# Substitutions in a nanobody against an acyl carrier protein

The target was the acyl carrier protein of *Azorhizobium*.

Target sequence: MPIREGILQATDRVAEQLIRDILATHGKLSVQPATLKATDDLYQVGLSSLATVNVMLEIENRAGVVIPDEALTRATFQTITSLTALLQHLGDQGGA

Starting nanobody, numbered sequentially along the chain: EVQLVESGGGLVQAGGSLRLSCVASGITIDRRWMAWYRQPPGNERDWVATIIGNYIYYADSVKGRFTVSRDNAKNTLYLQMNSLEPEDTATYYCWDKRENIWGQGTLVTVSS

This is the structural model for those sequences.
Amino acid sequence: MPIREGILQATDRVAEQLIRDILATHGKLSVQPATLKATDDLYQVGLSSLATVNVMLEIENRAGVVIPDEALTRATFQTITSLTALLQHLGDQGGA
Amino acid sequence: EVQLVESGGGLVQAGGSLRLSCVASGITIDRRWMAWYRQPPGNERDWVATIIGNYIYYADSVKGRFTVSRDNAKNTLYLQMNSLEPEDTATYYCWDKRENIWGQGTLVTVSS
């Protein structure tokens, strides 16, 4: 039976998958991002200051957005949930 | 005003191919978060594929058979549908996330 998804479910899943893909390639984490809960603390699994910059830049590159300076906080990068919320917010206000 | 207009639907035999077009006006589609949805007869709209910037995500049911592409010069989003099955029968809609605007849809009927 095919799995069907509504707009909100699909949008959330796509955003989260994009964030997990970026963390897998740029996060330098001690675990695979696919094994993390969305609420797990990324700093506790190895997200460094340098990796945070690379993750930020890759979000901008892939999604065609500009992350405003006020969003560049420790809390924003703390979880997959917070990164996913950032990406969706920026997508709603018009990715470049 | 922002408008999306789908076209390219029609009747096709199982195993066949169709290419749908979504022509946008009032926005420039470059790098935008857009998607294709479909509504099978008597059912809710169901997600097909999403494009964000240059990255594309597909529903499992269409992965490997459908391909999304974007032609910025024509301001058009495409859905190439190959290896069509009767279960793909639906009205296909183009959607822009930022404006939350849908096209009017284009009907695809796949006969066995």
């Amino acid at each position: 039976m095919p799995i069907r998804e509504g707009i909100l479910q699909a949008t959330d899943r796509v955003a989260e998958q994009l964030i997990r893909d970026i963390l897998a390639t740029h996060g330098k984490l001690s675990v695979q991002p696919a094994t993390l809960k969305a609420t797990d603390d990324l700093y506790q699994v190895g997200l460094s200051s340098l990796a945070t910059v690379n993750v930020m830049l890759e979000i901008e590159n892939r999604a065609g957005v500009v992350i405003p300076d006020e969003a560049l906080t420790r809390a924003t990068f703390q979880t997959i949930t917070s990164l996913t919320a950032l990406l969706q917010h920026l997508g709603d206000q018009g990715g470049a | 005003e922002v408008q999306l207009v789908e076209s390219g639907g029609g009747l096709v035999q199982a195993g066949g191919s169709l290419r749908l077009s979504c022509v946008a006006s009032g926005i420039t589609i470059d790098r935008r978060w857009m998607a294709w949805y479909r509504q099978p007869p008597g059912n809710e709209r169901d997600w097909v594929a999403t494009i964000i910037g240059n990255y594309i995500y597909y529903a499992d049911s269409v992965k490997g058979r459908f391909t999304v592409s974007r032609d910025n010069a024509k301001n058009t989003l495409y859905l190439q549908m190959n290896s069509l099955e009767p279960e793909d029968t639906a009205t296909y809609y183009c959607w822009d996330k930022r404006e939350n605007i849908w096209g009017q849809g284009t009907l695809v009927t796949v006969s066995s």

Every structure and binding outcome described here came from computation rather than experiment.

## Round 1: Ile52→Tyr

Ile52, in CDR2, rested against target Ala63. The predicted affinity conferred by Ile52→Tyr trailed far behind that of the parent sequence, the best design so far. No reliable binding arrangement emerged, perhaps because the ring was too bulky for this site.

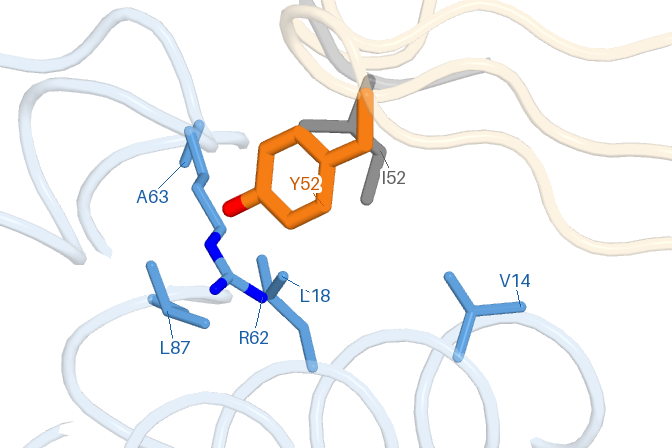
Ile52→Tyr, with the old side chain gray, the new one orange, and target residues including Arg62 and Ala63 blue. In every panel, a dashed line is a polar contact in that particular model; the discussion ignores those that don't recur across predictions.

## Round 2: Gly53→Pro

Gly53, in CDR2, only grazed target Arg62. In the model, Gly53→Pro left the interface about as strong as before, and the parent sequence stayed. Proline met target Ala63 and Gly64, but the binder shifted and its Tyr57 lost target Leu18 and Asp21, plausibly cancelling the gain.

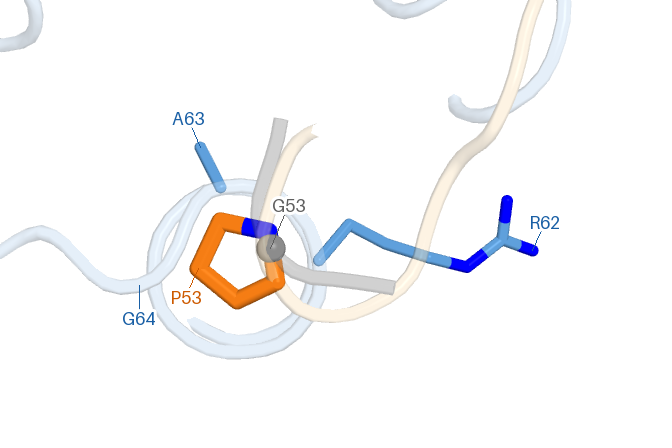
Gly53→Pro beside target Arg62, Ala63 and Gly64.

## Round 3: Trp95→His

Trp95, in CDR3, lay against target Ile7. Compared with the parent sequence, Trp95→His was predicted to bind worse. The smaller, more polar histidine made no lasting target contact, suggesting that hydrophobic packing was lost without compensation in this background.

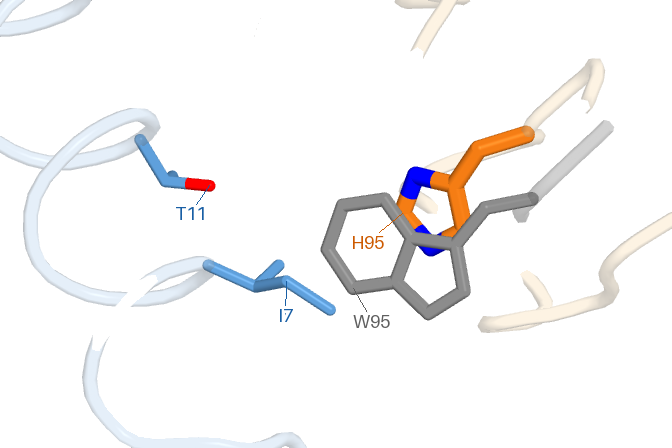
Trp95→His with target Ile7 and Thr11.

## Round 4: Tyr57→Ala

Tyr57, in CDR2, covered Val14, Gln17 and Leu18 on a target helix and hydrogen-bonded to its Asp21. The Tyr57→Ala variant's predicted engagement with the target intensified, and it became the parent sequence.

Alanine kept only target Val14. As the binder shifted, its Tyr37 and Thr50 gained hydrogen bonds to the target's Ile7 backbone and Thr11, respectively, and its Tyr55 took over target Leu18 and Asp21. Removing one ring probably let its neighbour settle onto the helix.

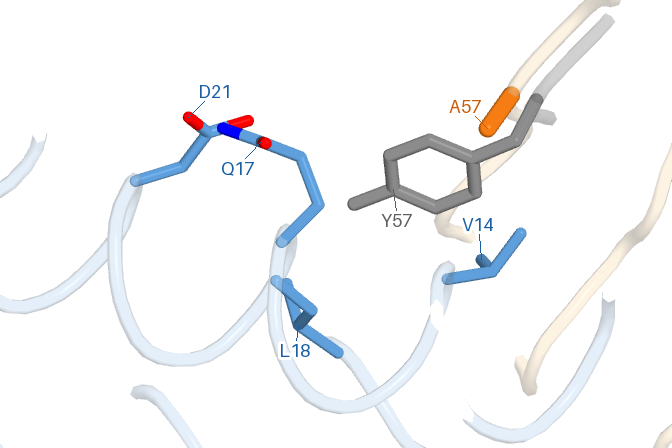
Tyr57→Ala with target Val14, Gln17, Leu18 and Asp21.

## Round 5: Tyr55→Asn

Tyr55, in CDR2, now touched target Val14, Leu18 and Arg62 and hydrogen-bonded to Asp21. With Tyr55→Asn, the binder was predicted to be far looser than the parent sequence. It could not be placed with confidence; asparagine can form hydrogen bonds but presumably lacked the ring's reach and nonpolar surface.

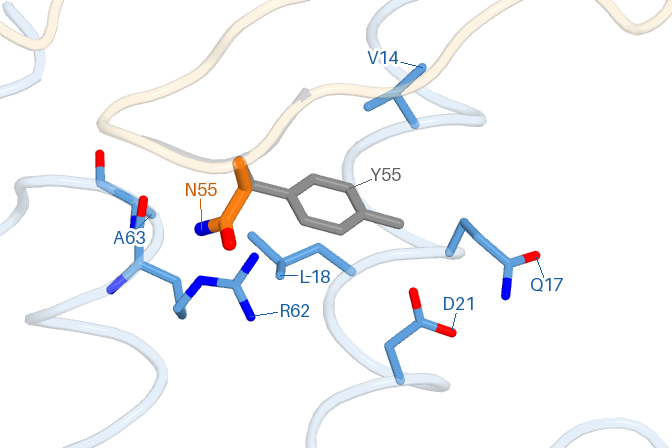
Tyr55→Asn, laid onto the earlier pose, with target Val14, Leu18, Asp21 and Arg62.

## Round 6: Arg31→Met

Arg31, in CDR1, leaned on Gly64 in a target loop. The computed affinity conferred by Arg31→Met exceeded that of the parent sequence, and the substitution was kept. Methionine held the same contact, while binder Trp33 added target Ala63 and binder Tyr55 added packing against target Gln17 and Asp21. The benefit may therefore have been indirect.

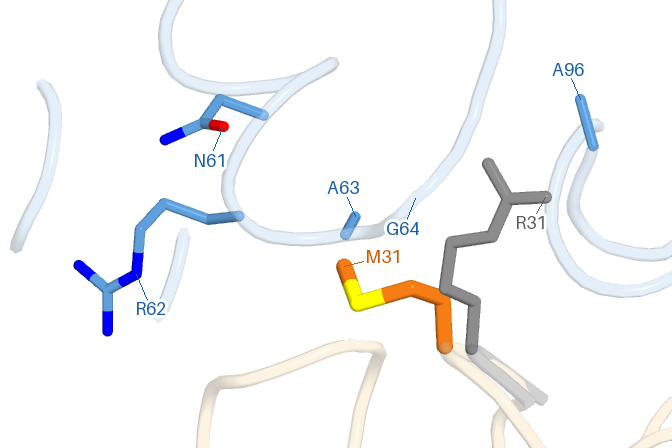
Arg31→Met near target Asn61, Ala63 and Gly64.

## Round 7: Met31→Arg + Gly53→Pro + Trp95→His

Met31 touched target Gly64, Gly53 skimmed target Arg62 and Ala63, and Trp95 now lay against target Leu8 and Thr11. The combination was predicted to be roughly equivalent to the parent sequence, which was retained.

Arg31 only brushed target Gly64 and His95 disengaged, but Pro53 met target Ala63 and Gly64, and a shift brought framework Trp47 onto target Asp12 and Arg13. Gains and losses apparently balanced.

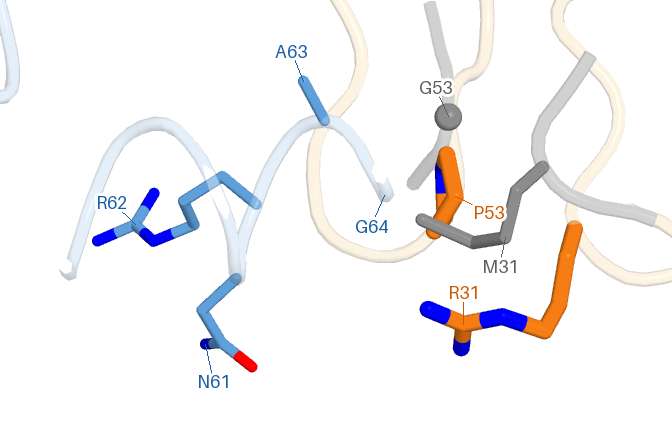
Met31→Arg + Gly53→Pro with target Asn61 through Gly64.

## Round 8: Gly53→Pro

Gly53 still made only glancing contact with target Arg62 and Ala63. This time, the Gly53→Pro variant's predicted engagement faded. Proline again reached target Ala63 and Gly64, but binder Trp33 lost target Val65 and Gln88, and binder Tyr37 lost its hydrogen bond to target Ile7. Here, stiffening the loop seemingly cost more than it returned.

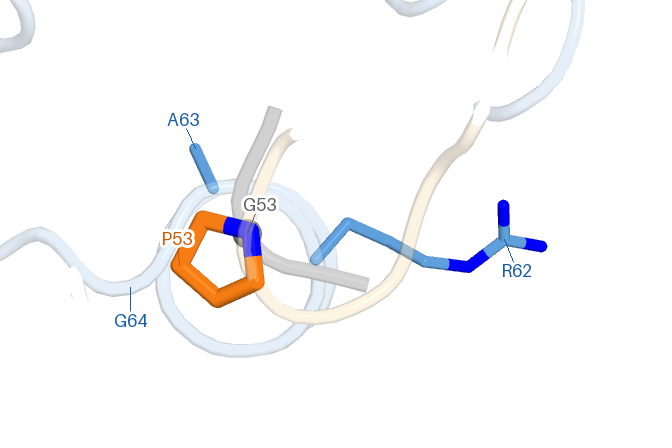
Gly53→Pro with target Arg62, Ala63 and Gly64.

## Round 9: Gly53→Pro + Ala57→Gly + Trp95→His

Gly53 bordered target Arg62 and Ala63, Ala57 touched target Val14, and Trp95 covered target Leu8 and Thr11. The substituted binder was predicted to be tighter than the parent sequence and replaced it.

Pro53 packed against target Ala63 and Gly64, Gly57 hardly reached the target, and His95 had no stable partner. The binder shifted, bringing its Trp33 onto target Val14 and its Trp47 onto target Thr11 and Asp12. Neither proline nor histidine had helped alone, which suggests that the substitutions cooperated, although Ala57→Gly was never tested separately.

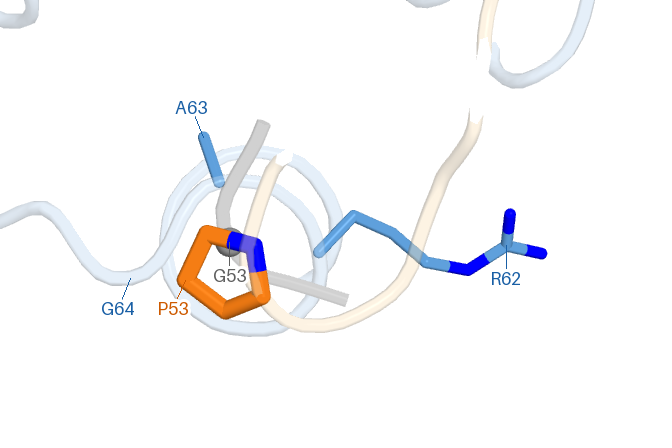
Gly53→Pro alongside target Arg62, Ala63 and Gly64.

## Round 10: Lys97→Phe

Lys97, in CDR3, lay against target Gly91 and Asp92, forming a salt bridge with the latter. The model indicated that Lys97→Phe weakened the interface. Phenylalanine found target Leu8 instead, a nonpolar contact that probably could not repay the lost charge pairing.

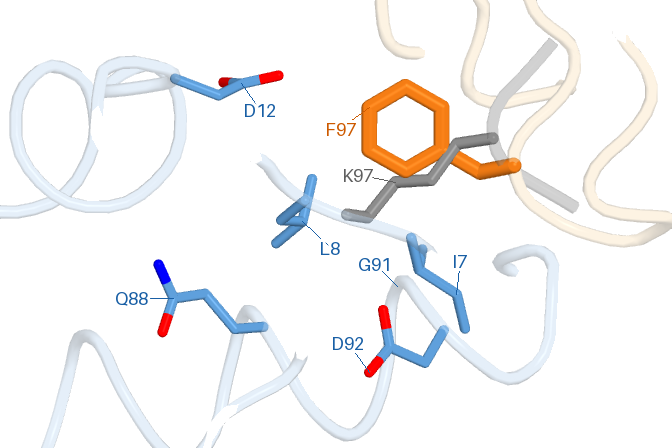
Lys97→Phe with target Leu8, Gly91 and Asp92.

## Round 11: Pro53→Phe

Pro53 sat against target Ala63 and Gly64. Relative to the parent sequence, Pro53→Phe was computed to bind far worse. The ring extended to target Leu87, Leu90 and Gly91, while binder Trp33 lost target Val14, Gly91 and its hydrogen bond to the Ala63 backbone. Phenylalanine apparently competed for the tryptophan's site.

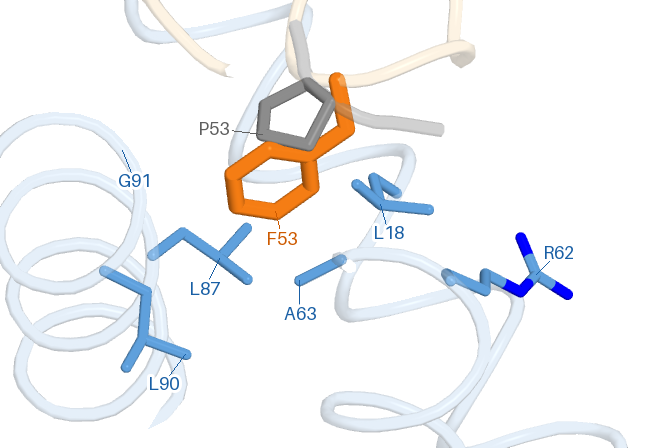
Pro53→Phe, with the old binder laid onto the new pose, near target Ala63, Leu87, Leu90 and Gly91.

## Round 12: Trp33→Leu + Ala35→Gly + Gly57→Arg

In CDR1, Trp33 bridged target Val14, Ala63, Leu87 and Gly91, and Ala35 grazed target Asp12. Gly57 skimmed target Val14 and Gln17. The variant's predicted engagement fell sharply.

The binder docked differently, with Leu33 on target Val53 and Met56 and Arg57 salt-bridged to target Glu60. Losing the indole or crowding position 57 could have dislodged it, but the effects were not separable.

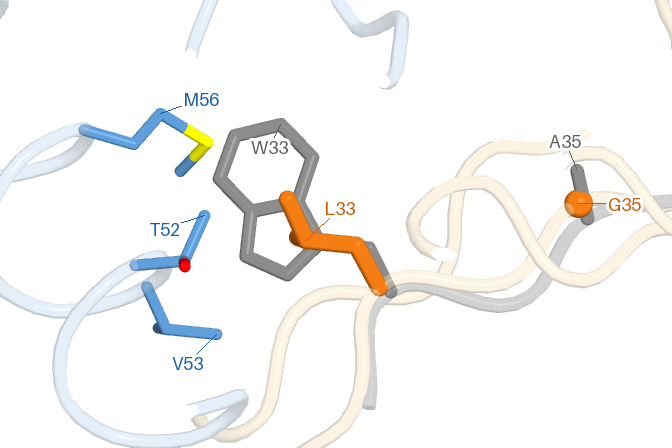
Trp33→Leu + Ala35→Gly, with the old binder laid onto the new pose, near target Thr52, Val53 and Met56.

## Round 13: Asn54→Asp + Tyr55→Ile + Arg98→Ser

Asn54, in CDR2, hydrogen-bonded to the target backbone at Asn61 and Arg62, as did Arg98, in CDR3, at Gly94. Tyr55 covered the target helix from Val14 to Asp21. This binder was predicted to be much looser than the parent sequence. No dependable complex emerged to explain why; ring loss would fit round 5, and aspartate lacks asparagine's side-chain donor.

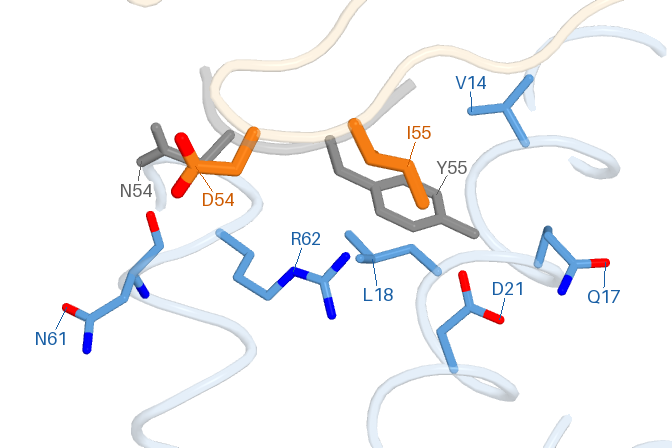
Asn54→Asp + Tyr55→Ile with target Gln17, Asp21, Asn61 and Arg62.

## Round 14: Tyr55→Phe + Tyr58→Asn + Arg98→Lys

Tyr55 hydrogen-bonded to target Asp21 and the Gln17 backbone. The backbone of Tyr58, in CDR2, bonded to target Gln17, and Arg98 held target Gly94. The modelled affinity conferred by these substitutions roughly equalled that of the parent sequence, which stayed.

Phe55 kept the helix packing and Lys98 still touched target Gly94, both without the earlier hydrogen bonds, while Asn58 preserved the backbone bond. The ring at position 55 thus seemed more important than its hydroxyl.

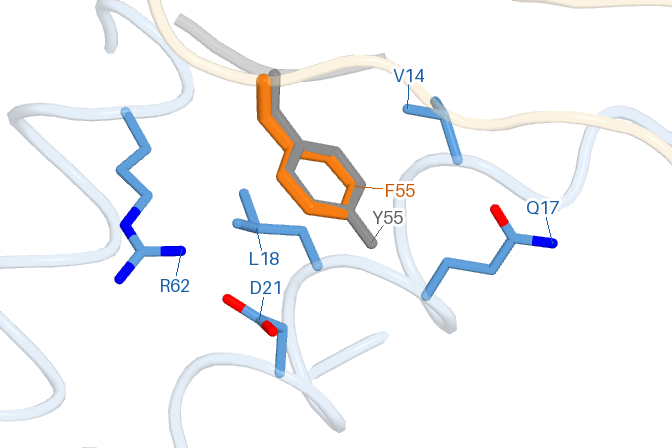
Tyr55→Phe with target Val14, Gln17, Leu18 and Asp21.

## Round 15: Trp33→Tyr + Thr50→Gly + Lys97→Asn

Trp33 spanned target Val14, Ala63, Leu87 and Gly91. Thr50, in CDR2, met target Asp12 and Val14, and Lys97 paired with target Asp92. According to the model, the combination greatly weakened the interface.

Tyr33 kept target Ala63 and Gly91 but lost Val14 and Leu87, Gly50 made almost no contact, and Asn97 hydrogen-bonded to target Thr11 in place of the salt bridge. Any of these changes could have contributed.

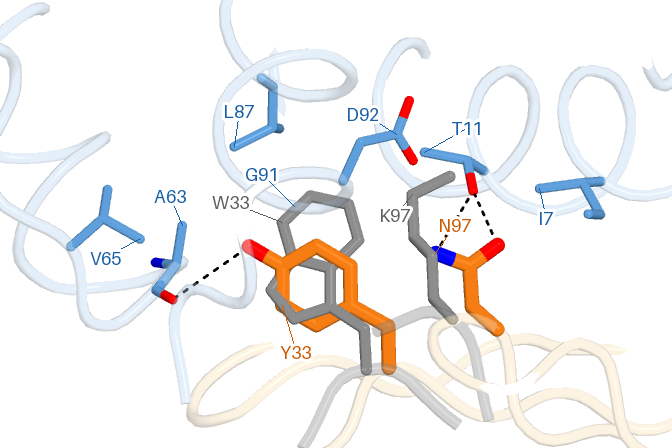
Trp33→Tyr + Lys97→Asn with target Thr11, Ala63, Leu87, Gly91 and Asp92.

## Round 16: Asn100→Arg

Asn100, in CDR3, had no persistent target contact. Against the parent sequence, Asn100→Arg was predicted to be about equivalent and was not kept. Arginine found no partner either, so its charge probably stayed outside the interface.

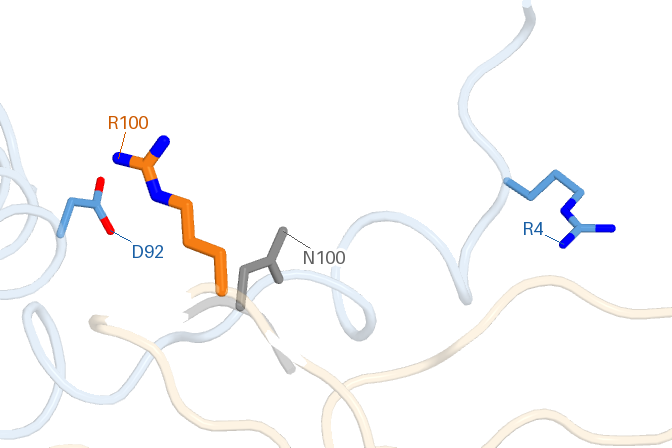
Asn100→Arg with target Arg4 and Asp92.

## Round 17: Thr50→Val

Thr50 hydrogen-bonded to target Asp12 and touched Val14. The Thr50→Val variant's predicted engagement faded steeply. Valine contacted target Ala10, Thr11 and Val14, but the binder shifted and its Trp47 lost target Thr11 and Asp12. Because valine nearly matches threonine in shape, the missing hydroxyl was the likely cause.

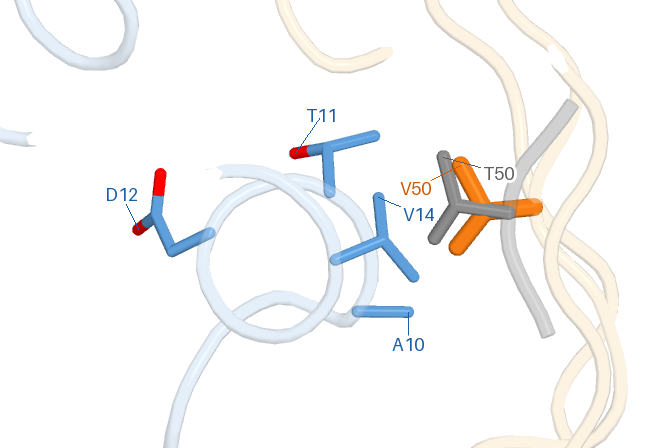
Thr50→Val with target Ala10, Thr11, Asp12 and Val14.

## What this target wants from a binder

The best design came from round 9. It carried Arg31→Met + Gly53→Pro + Tyr57→Gly + Trp95→His relative to the start and was predicted to bind far better, with a confidently modelled interface.

Final sequence: EVQLVESGGGLVQAGGSLRLSCVASGITIDMRWMAWYRQPPGNERDWVATIIPNYIGYADSVKGRFTVSRDNAKNTLYLQMNSLEPEDTATYYCHDKRENIWGQGTLVTVSS

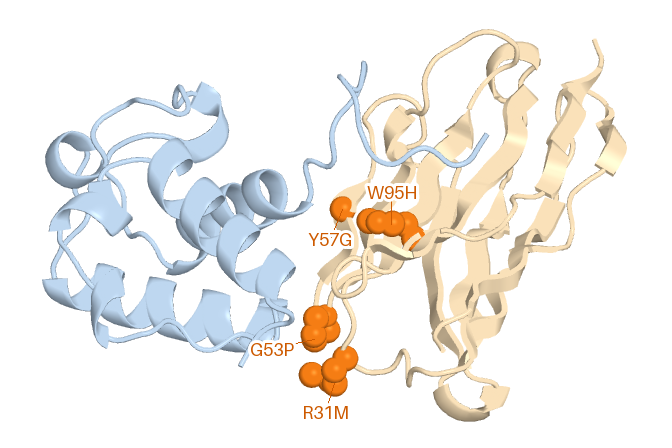
The final complex, with the target pale blue, the binder pale orange and side chains differing from the start as orange spheres.

The predictions favored an interface carried by aromatic binder residues: Trp33 among target Val14, Leu87 and Gly91, Trp47 along the target's Ala10–Arg13 loop, and tyrosine or phenylalanine at 55 on its Val14–Asp21 helix. Polar support came from the Thr50 hydroxyl at target Asp12, the Lys97 charge at target Asp92, and Asn54 at the target backbone.

Around these, they favored methionine over arginine at binder position 31, isoleucine at 52 and a very small residue at 57. Pro53 and His95 were favored only in combination with Gly57. They argued against aromatic bulk at 52 or 53, and against giving up the ring at 55, the hydroxyl at 50, the charge at 97 or, less certainly, the indole at 33.